# Fitting a nanobody to a HicB-like antitoxin

A phenylalanine sits partway along one of this target's helices, its ring flanked by a histidine, a valine and a pair of acidic residues a turn or two away. The protein is a HicB-like antitoxin of toxin-antitoxin system domain-containing protein from Hyphomicrobiales, and the binder is a 115-residue nanobody. All structures and binding effects here come from computation, not experiment.

Target sequence: MPFAHAVLHEENGAFGISFPDFPGCITGADSEEEAIRKADEVLTFHVGGMLEDGEVLPVRRSLRELLADPETREALSDGVLFLARYELPRKSIRINISMDETLIEAIDRAAEHANQSRSGFLADAARQRIRDLLKAE

Starting nanobody: QVQLQESGGGLVQAGGSLRLSCAASGSQLSLDSYTWYRQAPGKQREWVATMLRRSLISYASSVEGRFTLSRDNAKNTVYLQMNSLKPEDTAVYYCNLYKGWTFYWGQGTQVTVSS

Residues are numbered sequentially along each chain, with no antibody numbering scheme. Every change is made in the nanobody, and each mutant is compared with the parent sequence, meaning the best design up to that point.

## The three CDR loops

The starting nanobody has no reliable modelled placement on the target, so there are no initial contacts to describe.

The first mutant combines T50→S and S58→A in CDR2 with Y98→H in CDR3. Once these are in the sequence, predicted affinity is lower. They remove a methyl group, drop a hydroxyl and shrink an aromatic ring, and the nanobody's position stays uncertain. The parent sequence is unchanged.

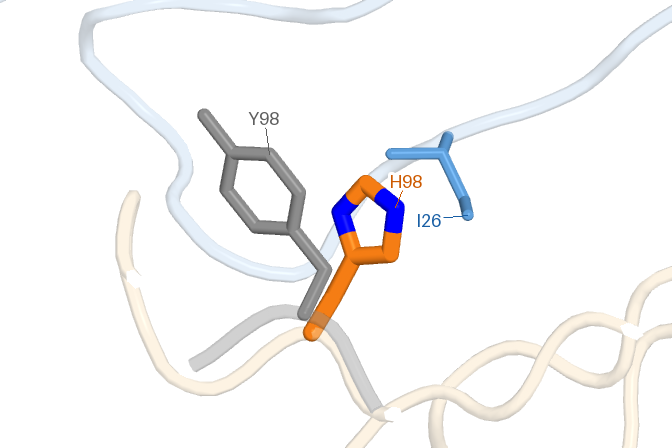
Y98→H near target I26, with the old binder laid onto the new pose; in close-ups the old side chain is gray, the new one orange and target residues blue. The close-ups each come from a single predicted structure, whose polar contacts are dashed; some don't hold up in repeat predictions, and the text doesn't count them.

Under T50→N, Y59→A and Y98→R, modelled binding is worse. Two tyrosines give way, one to a methyl group in CDR2 and one to a flexible positive charge in CDR3. With no dependable complex, the loss cannot be traced to a contact.

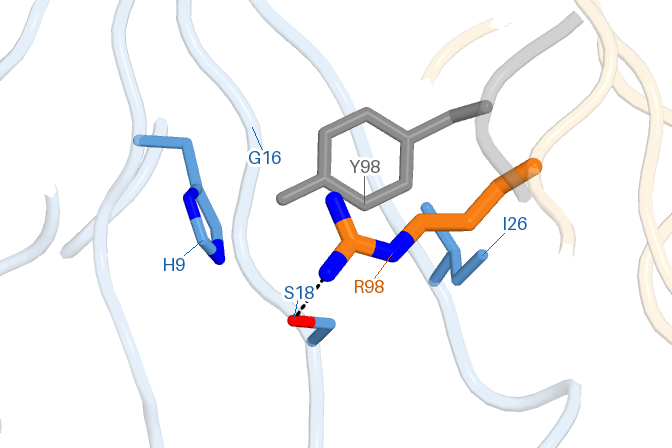
Y98→R with target H9, G16, S18 and I26.

For T50→P, L52→W and L56→Y, all in CDR2, the affinity forecast is compromised. Proline restricts the backbone while the other two changes add aromatic bulk. Any of them could be responsible, and the placement remains unresolved.

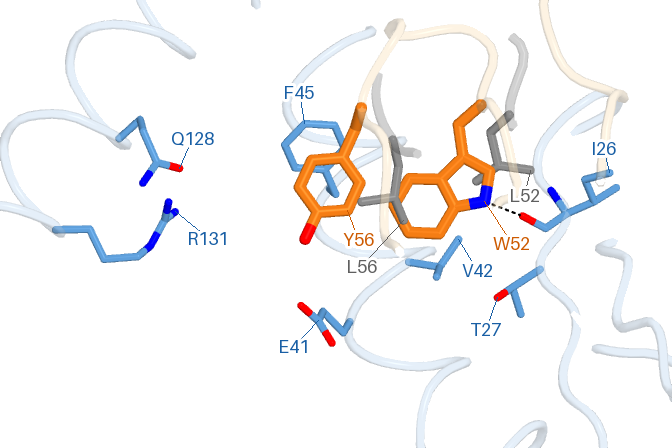
L52→W and L56→Y with target I26, T27, E41, V42, F45, Q128 and R131.

Try L56→D in CDR2 with F103→R in CDR3, and binding drops, per the model. Both changes replace a hydrophobic side chain with a charged one. Charges generally need partners to repay the cost of burial, but there is no trustworthy interface in which to check that.

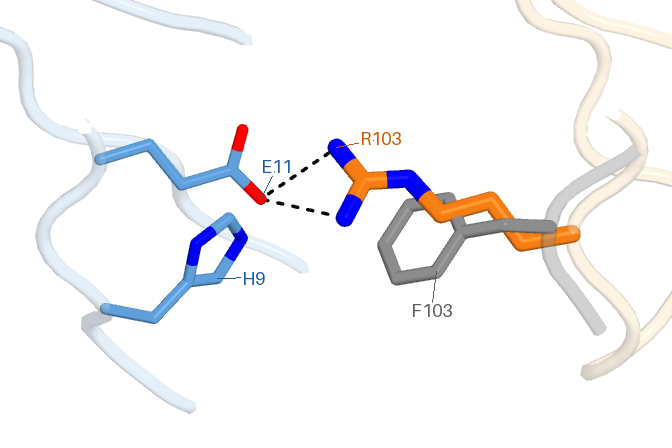
F103→R with target H9 and E11, the old binder laid onto the new pose.

After L31→F in CDR1 and L52→F and L56→E in CDR2, computed binding is weaker than that of the parent sequence. Two leucines become rings and a third becomes an acid, and the nanobody still fails to settle on the target.

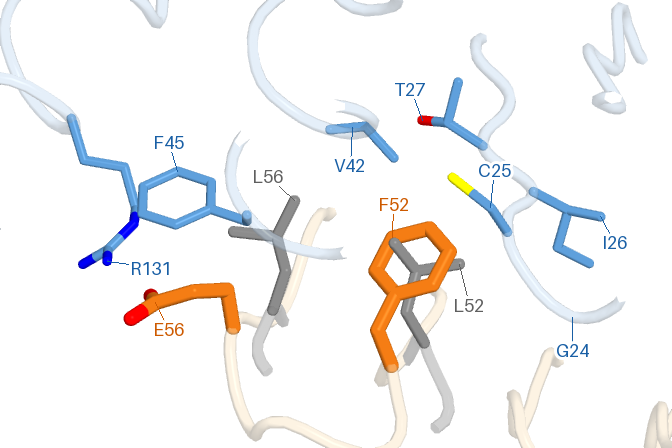
L52→F and L56→E with target G24, C25, I26, T27, V42, F45 and R131.

L52→N, Y59→F and Y98→F are flagged as a possible affinity loss. Position 52 turns polar and both tyrosines lose their hydroxyls. Again no credible structure explains the result, so the starting nanobody remains the parent sequence.

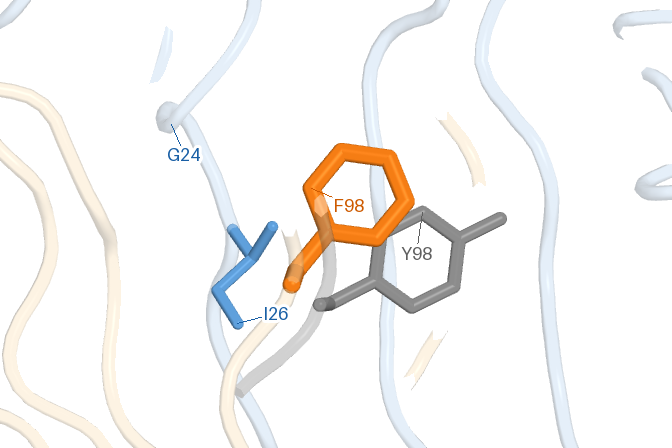
Y98→F with target G24 and I26, the old binder laid onto the new pose.

## CDR2 and the helix around F45

Once L52→A, R54→Y and L56→Y are in CDR2, predicted affinity is far higher, and the nanobody takes up a defined position. Its Y54 lies against target H46, G49 and M50 and hydrogen-bonds to E55. Its Y56 covers target E41, V42 and F45, further back along the same helix. A52 just grazes target G24 and I26.

Tyrosine suits this surface, since the ring can cover nonpolar patches, including the space left by a glycine, while the hydroxyl can reach nearby acids. The three changes arrive together, so none earns sole credit. Y56 also appeared in an earlier, weaker mutant beside P50 and W52, which suggests that it depends on its neighbours. This mutant becomes the parent sequence.

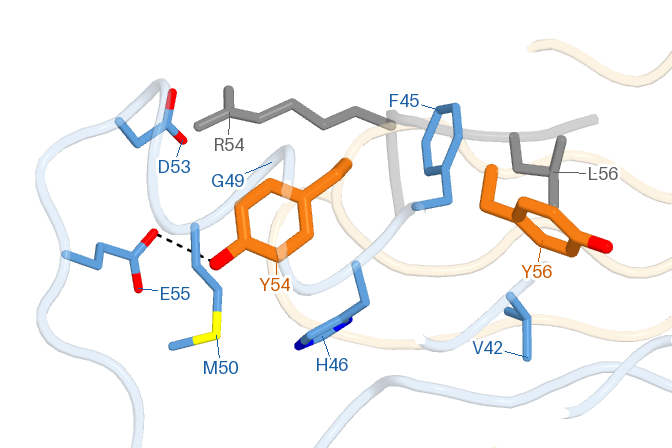
R54→Y and L56→Y with target V42, F45, H46, G49, M50, D53 and E55.

Under A52→M, Y54→M and S58→E, modelled binding is much worse, and the nanobody shifts. M52 reaches target C25, I26 and V42, while M54 touches G49 and D53 but gives up the tyrosine's contacts with H46, M50 and E55. E58 trades a hydrogen bond to target K38 for salt bridges with K38 and R131, and nanobody R53 pairs with target D53.

Meanwhile, nanobody S33 and T50 lose their grip on the target strand carrying I26, and nanobody E64 ends up near the like charge of target D132. The new salt bridges apparently cannot make up for the disturbed fit.

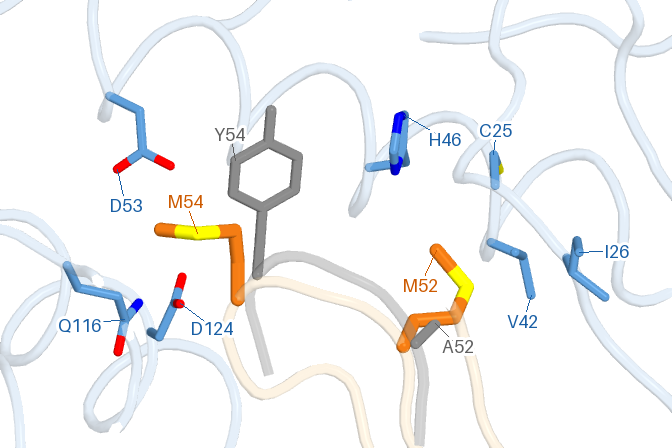
Y54→M and A52→M with target C25, I26, V42, H46, D53, Q116 and D124, the old binder laid onto the new pose.

For S33→Y in CDR1 with Y54→L and Y59→W in CDR2, the affinity forecast is severely compromised, and the defined placement disappears. In the parent sequence, S33 hydrogen-bonds to the backbone of target G24 and rests against I26, while Y59 only brushes K38. Leucine cannot reproduce the hydrogen bond from Y54 to target E55, and a ring at 33 may crowd a close approach, though neither explanation is tested alone.

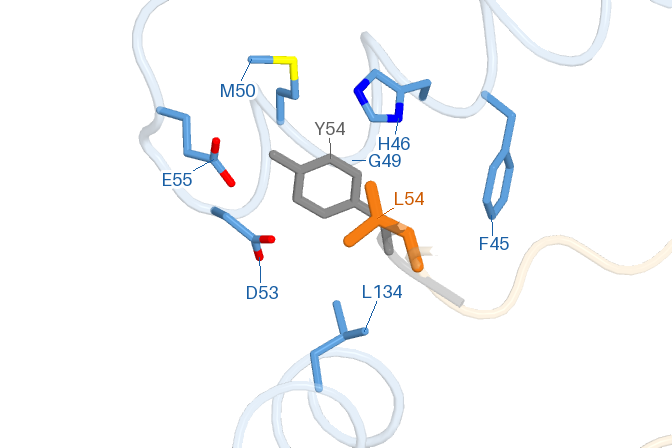
Y54→L with target F45, H46, G49, M50, D53, E55 and L134.

Try A52→L, Y54→N and Y56→L, and binding drops sharply, per the model. Positions 52 and 56 return to their original leucines, neither ring is left to cover the helix, and the complex again becomes uncertain. Asparagine can form hydrogen bonds, but it lacks tyrosine's reach and broad face. The parent sequence keeps A52, Y54 and Y56.

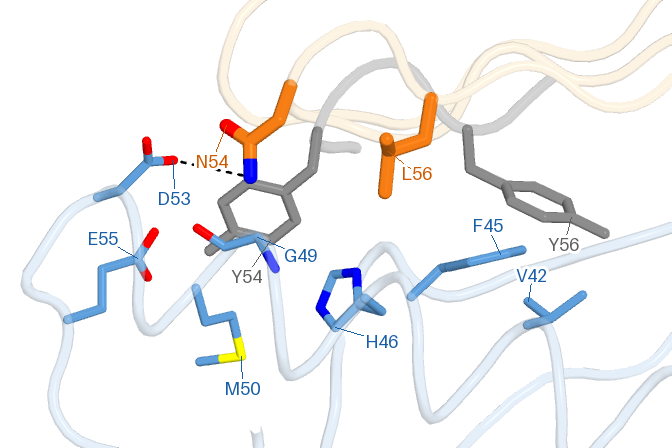
Y54→N and Y56→L with target V42, F45, H46, G49, M50, D53 and E55.

## The rim of the interface

After S55→G in CDR2 and F103→Y in CDR3, computed binding is better than that of the parent sequence. Position 55 only skims target F45 as either residue, and position 103 has no consistent contact before or after.

The differences lie elsewhere. Nanobody Y54 now also meets target F45, S33 leans on G24, and W47 replaces Y37 against A14. Hydrogen bonds from nanobody R45 and T50 to the target backbone, at N12 and G28 respectively, are lost. A glycine between the two tyrosines may let the loop settle more comfortably, although its effect is not separated from that of Y103. Both changes are carried forward.

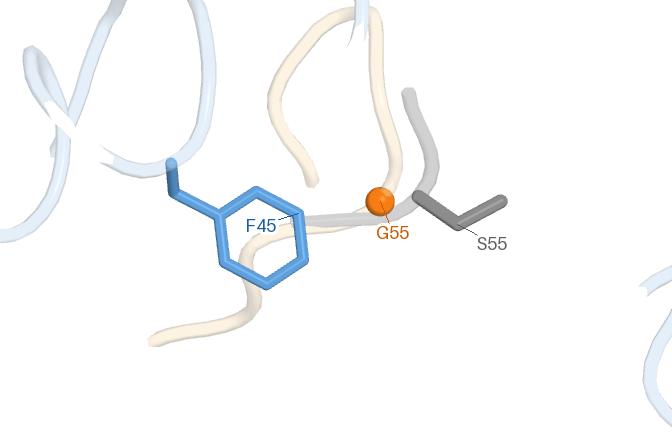
S55→G with target F45.

Q28→I and S33→G in CDR1, together with Y98→H in CDR3, are flagged as a possible affinity gain. Position 28 makes no lasting contact either way. G33 gives up the serine's packing against target G24 and retains only a light touch on I26. H98 sits against I26 as the tyrosine did, and nanobody W101 gains a contact with target S18.

Smaller residues around I26 may let CDR3 lie closer, but the contacts do not settle the matter. Y98→H was also part of the weaker first mutant, so it is no guarantee of improvement. All three changes join the parent sequence.

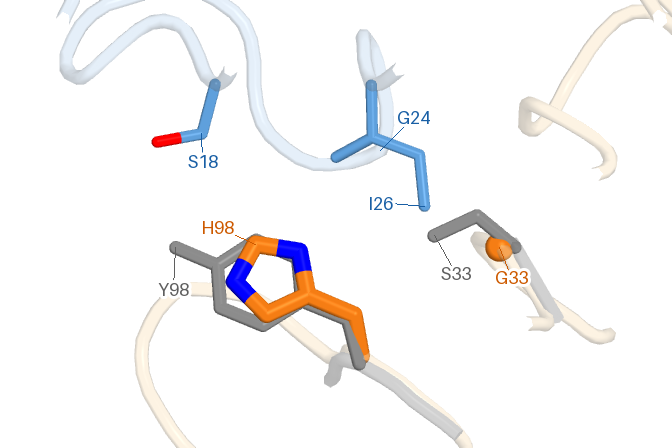
S33→G and Y98→H with target S18, G24 and I26.

## Around target G24 and I26

Once L31→K and D32→N in CDR1 and R53→T in CDR2 are in the sequence, predicted affinity is about the same. K31 forms a salt bridge with target D53 where leucine had no regular partner, and N32 loses the aspartate's faint contact with G24. T53 keeps the backbone-to-backbone hydrogen bond with target G24 and adds another bond to that backbone, but it lacks arginine's contact with H46 and salt bridge with E55. Gains and losses may simply cancel, and the parent sequence stays.

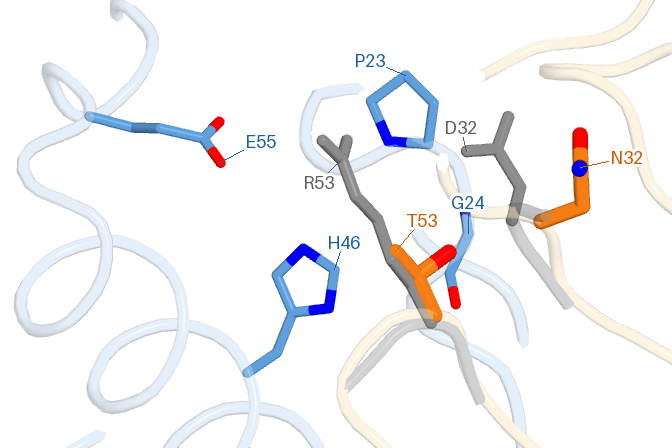
R53→T and D32→N with target P23, G24, H46 and E55.

Under Y34→W in CDR1, R53→T in CDR2 and T102→R in CDR3, modelled binding is worse. T53 again holds target G24 while losing H46 and E55, this time with no lysine at 31 to supply another salt bridge. W34 loses a slight contact with target I26, and position 102 stays unengaged.

The framework's contacts change too: nanobody Q44 and R45 let go of target N12, and R45 loses its salt bridge with E11, although Y37 picks up N12 and W101 in CDR3 picks up H9. Since T53 was tolerated in the previous mutant, it cannot simply be blamed here. These changes are dropped.

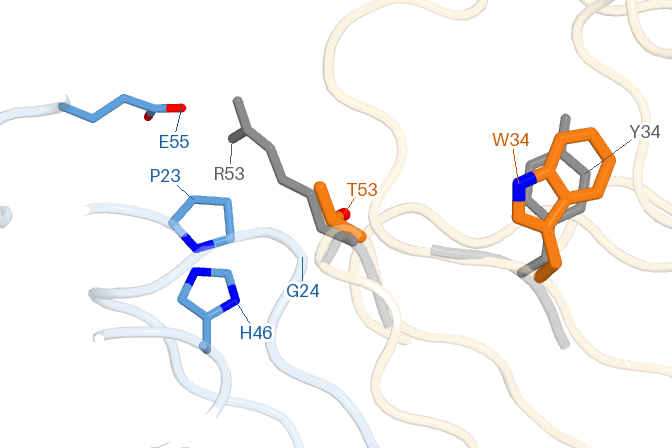
R53→T and Y34→W with target P23, G24, H46 and E55.

For A52→M and Y59→R in CDR2, the affinity forecast is heavily compromised. Alanine rests on target I26, whereas methionine also extends to C25, V42 and H46. Position 59 swaps a glancing contact with target D30 for one with K135, and nanobody S58 gains a hydrogen bond to K38.

However, nanobody R53 loses its backbone bond with target G24, R45 loses its bond to N12, and W47 leaves A14. Both mutants carrying M52 add contacts at that position and lose them nearby, suggesting that the longer side chain wedges the partners apart, though it is never tested alone.

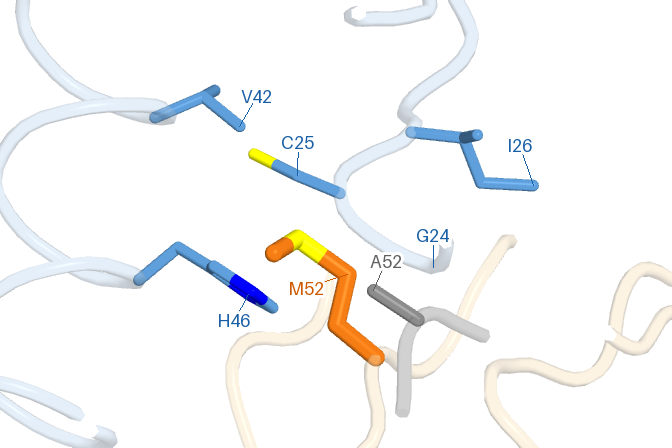
A52→M with target G24, C25, I26, V42 and H46.

## The whole interface

The best design overall carries Q28→I, S33→G, L52→A, R54→Y, S55→G, L56→Y, Y98→H and F103→Y. It is predicted to bind far better than the starting nanobody, with a confidently modelled interface.

Final nanobody: QVQLQESGGGLVQAGGSLRLSCAASGSILSLDGYTWYRQAPGKQREWVATMARYGYISYASSVEGRFTLSRDNAKNTVYLQMNSLKPEDTAVYYCNLHKGWTYYWGQGTQVTVSS

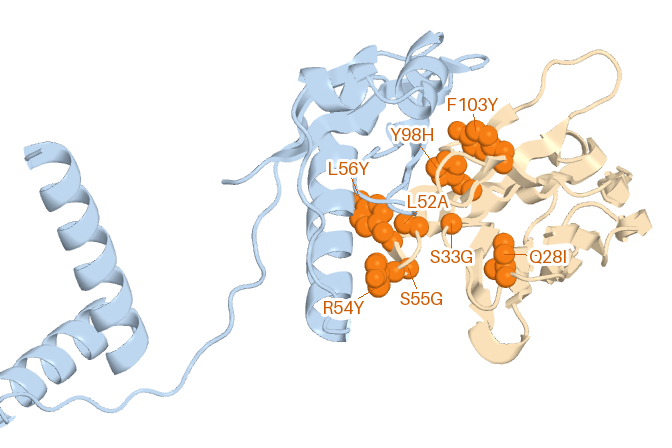
The whole final complex, with the target in pale blue, the binder in pale orange and side chains that differ from the start as orange spheres.

The predictions favor a binder that covers the target's helix and the neighbouring strand together. On the helix, that means tyrosines at nanobody positions 54 and 56, spanning target E41 to M50 and hydrogen-bonding to E55 and E41 respectively. Glycine fits between them, and arginine at 53 links target G24, H46 and E55, although threonine can be tolerated there.

Around target I26, the predictions favor compact residues: alanine at 52 and glycine at 33, alongside T50 and H98. Nanobody S58 and S61 supply small polar side chains for hydrogen bonds along target T27, G28 and D30. In the framework, W47 covers target A14, G28 and A29, while Q44 and R45 engage the stretch at E11 and N12. W101 in CDR3 lays its broad ring against target S18, P20, E71 and A75.

The combinations to avoid, by these predictions, add bulk at 52 or 33 or take the rings from 54 and 56. Extra salt bridges and extra packing appear to be poor trades when they loosen the fit along the target's strand and backbone.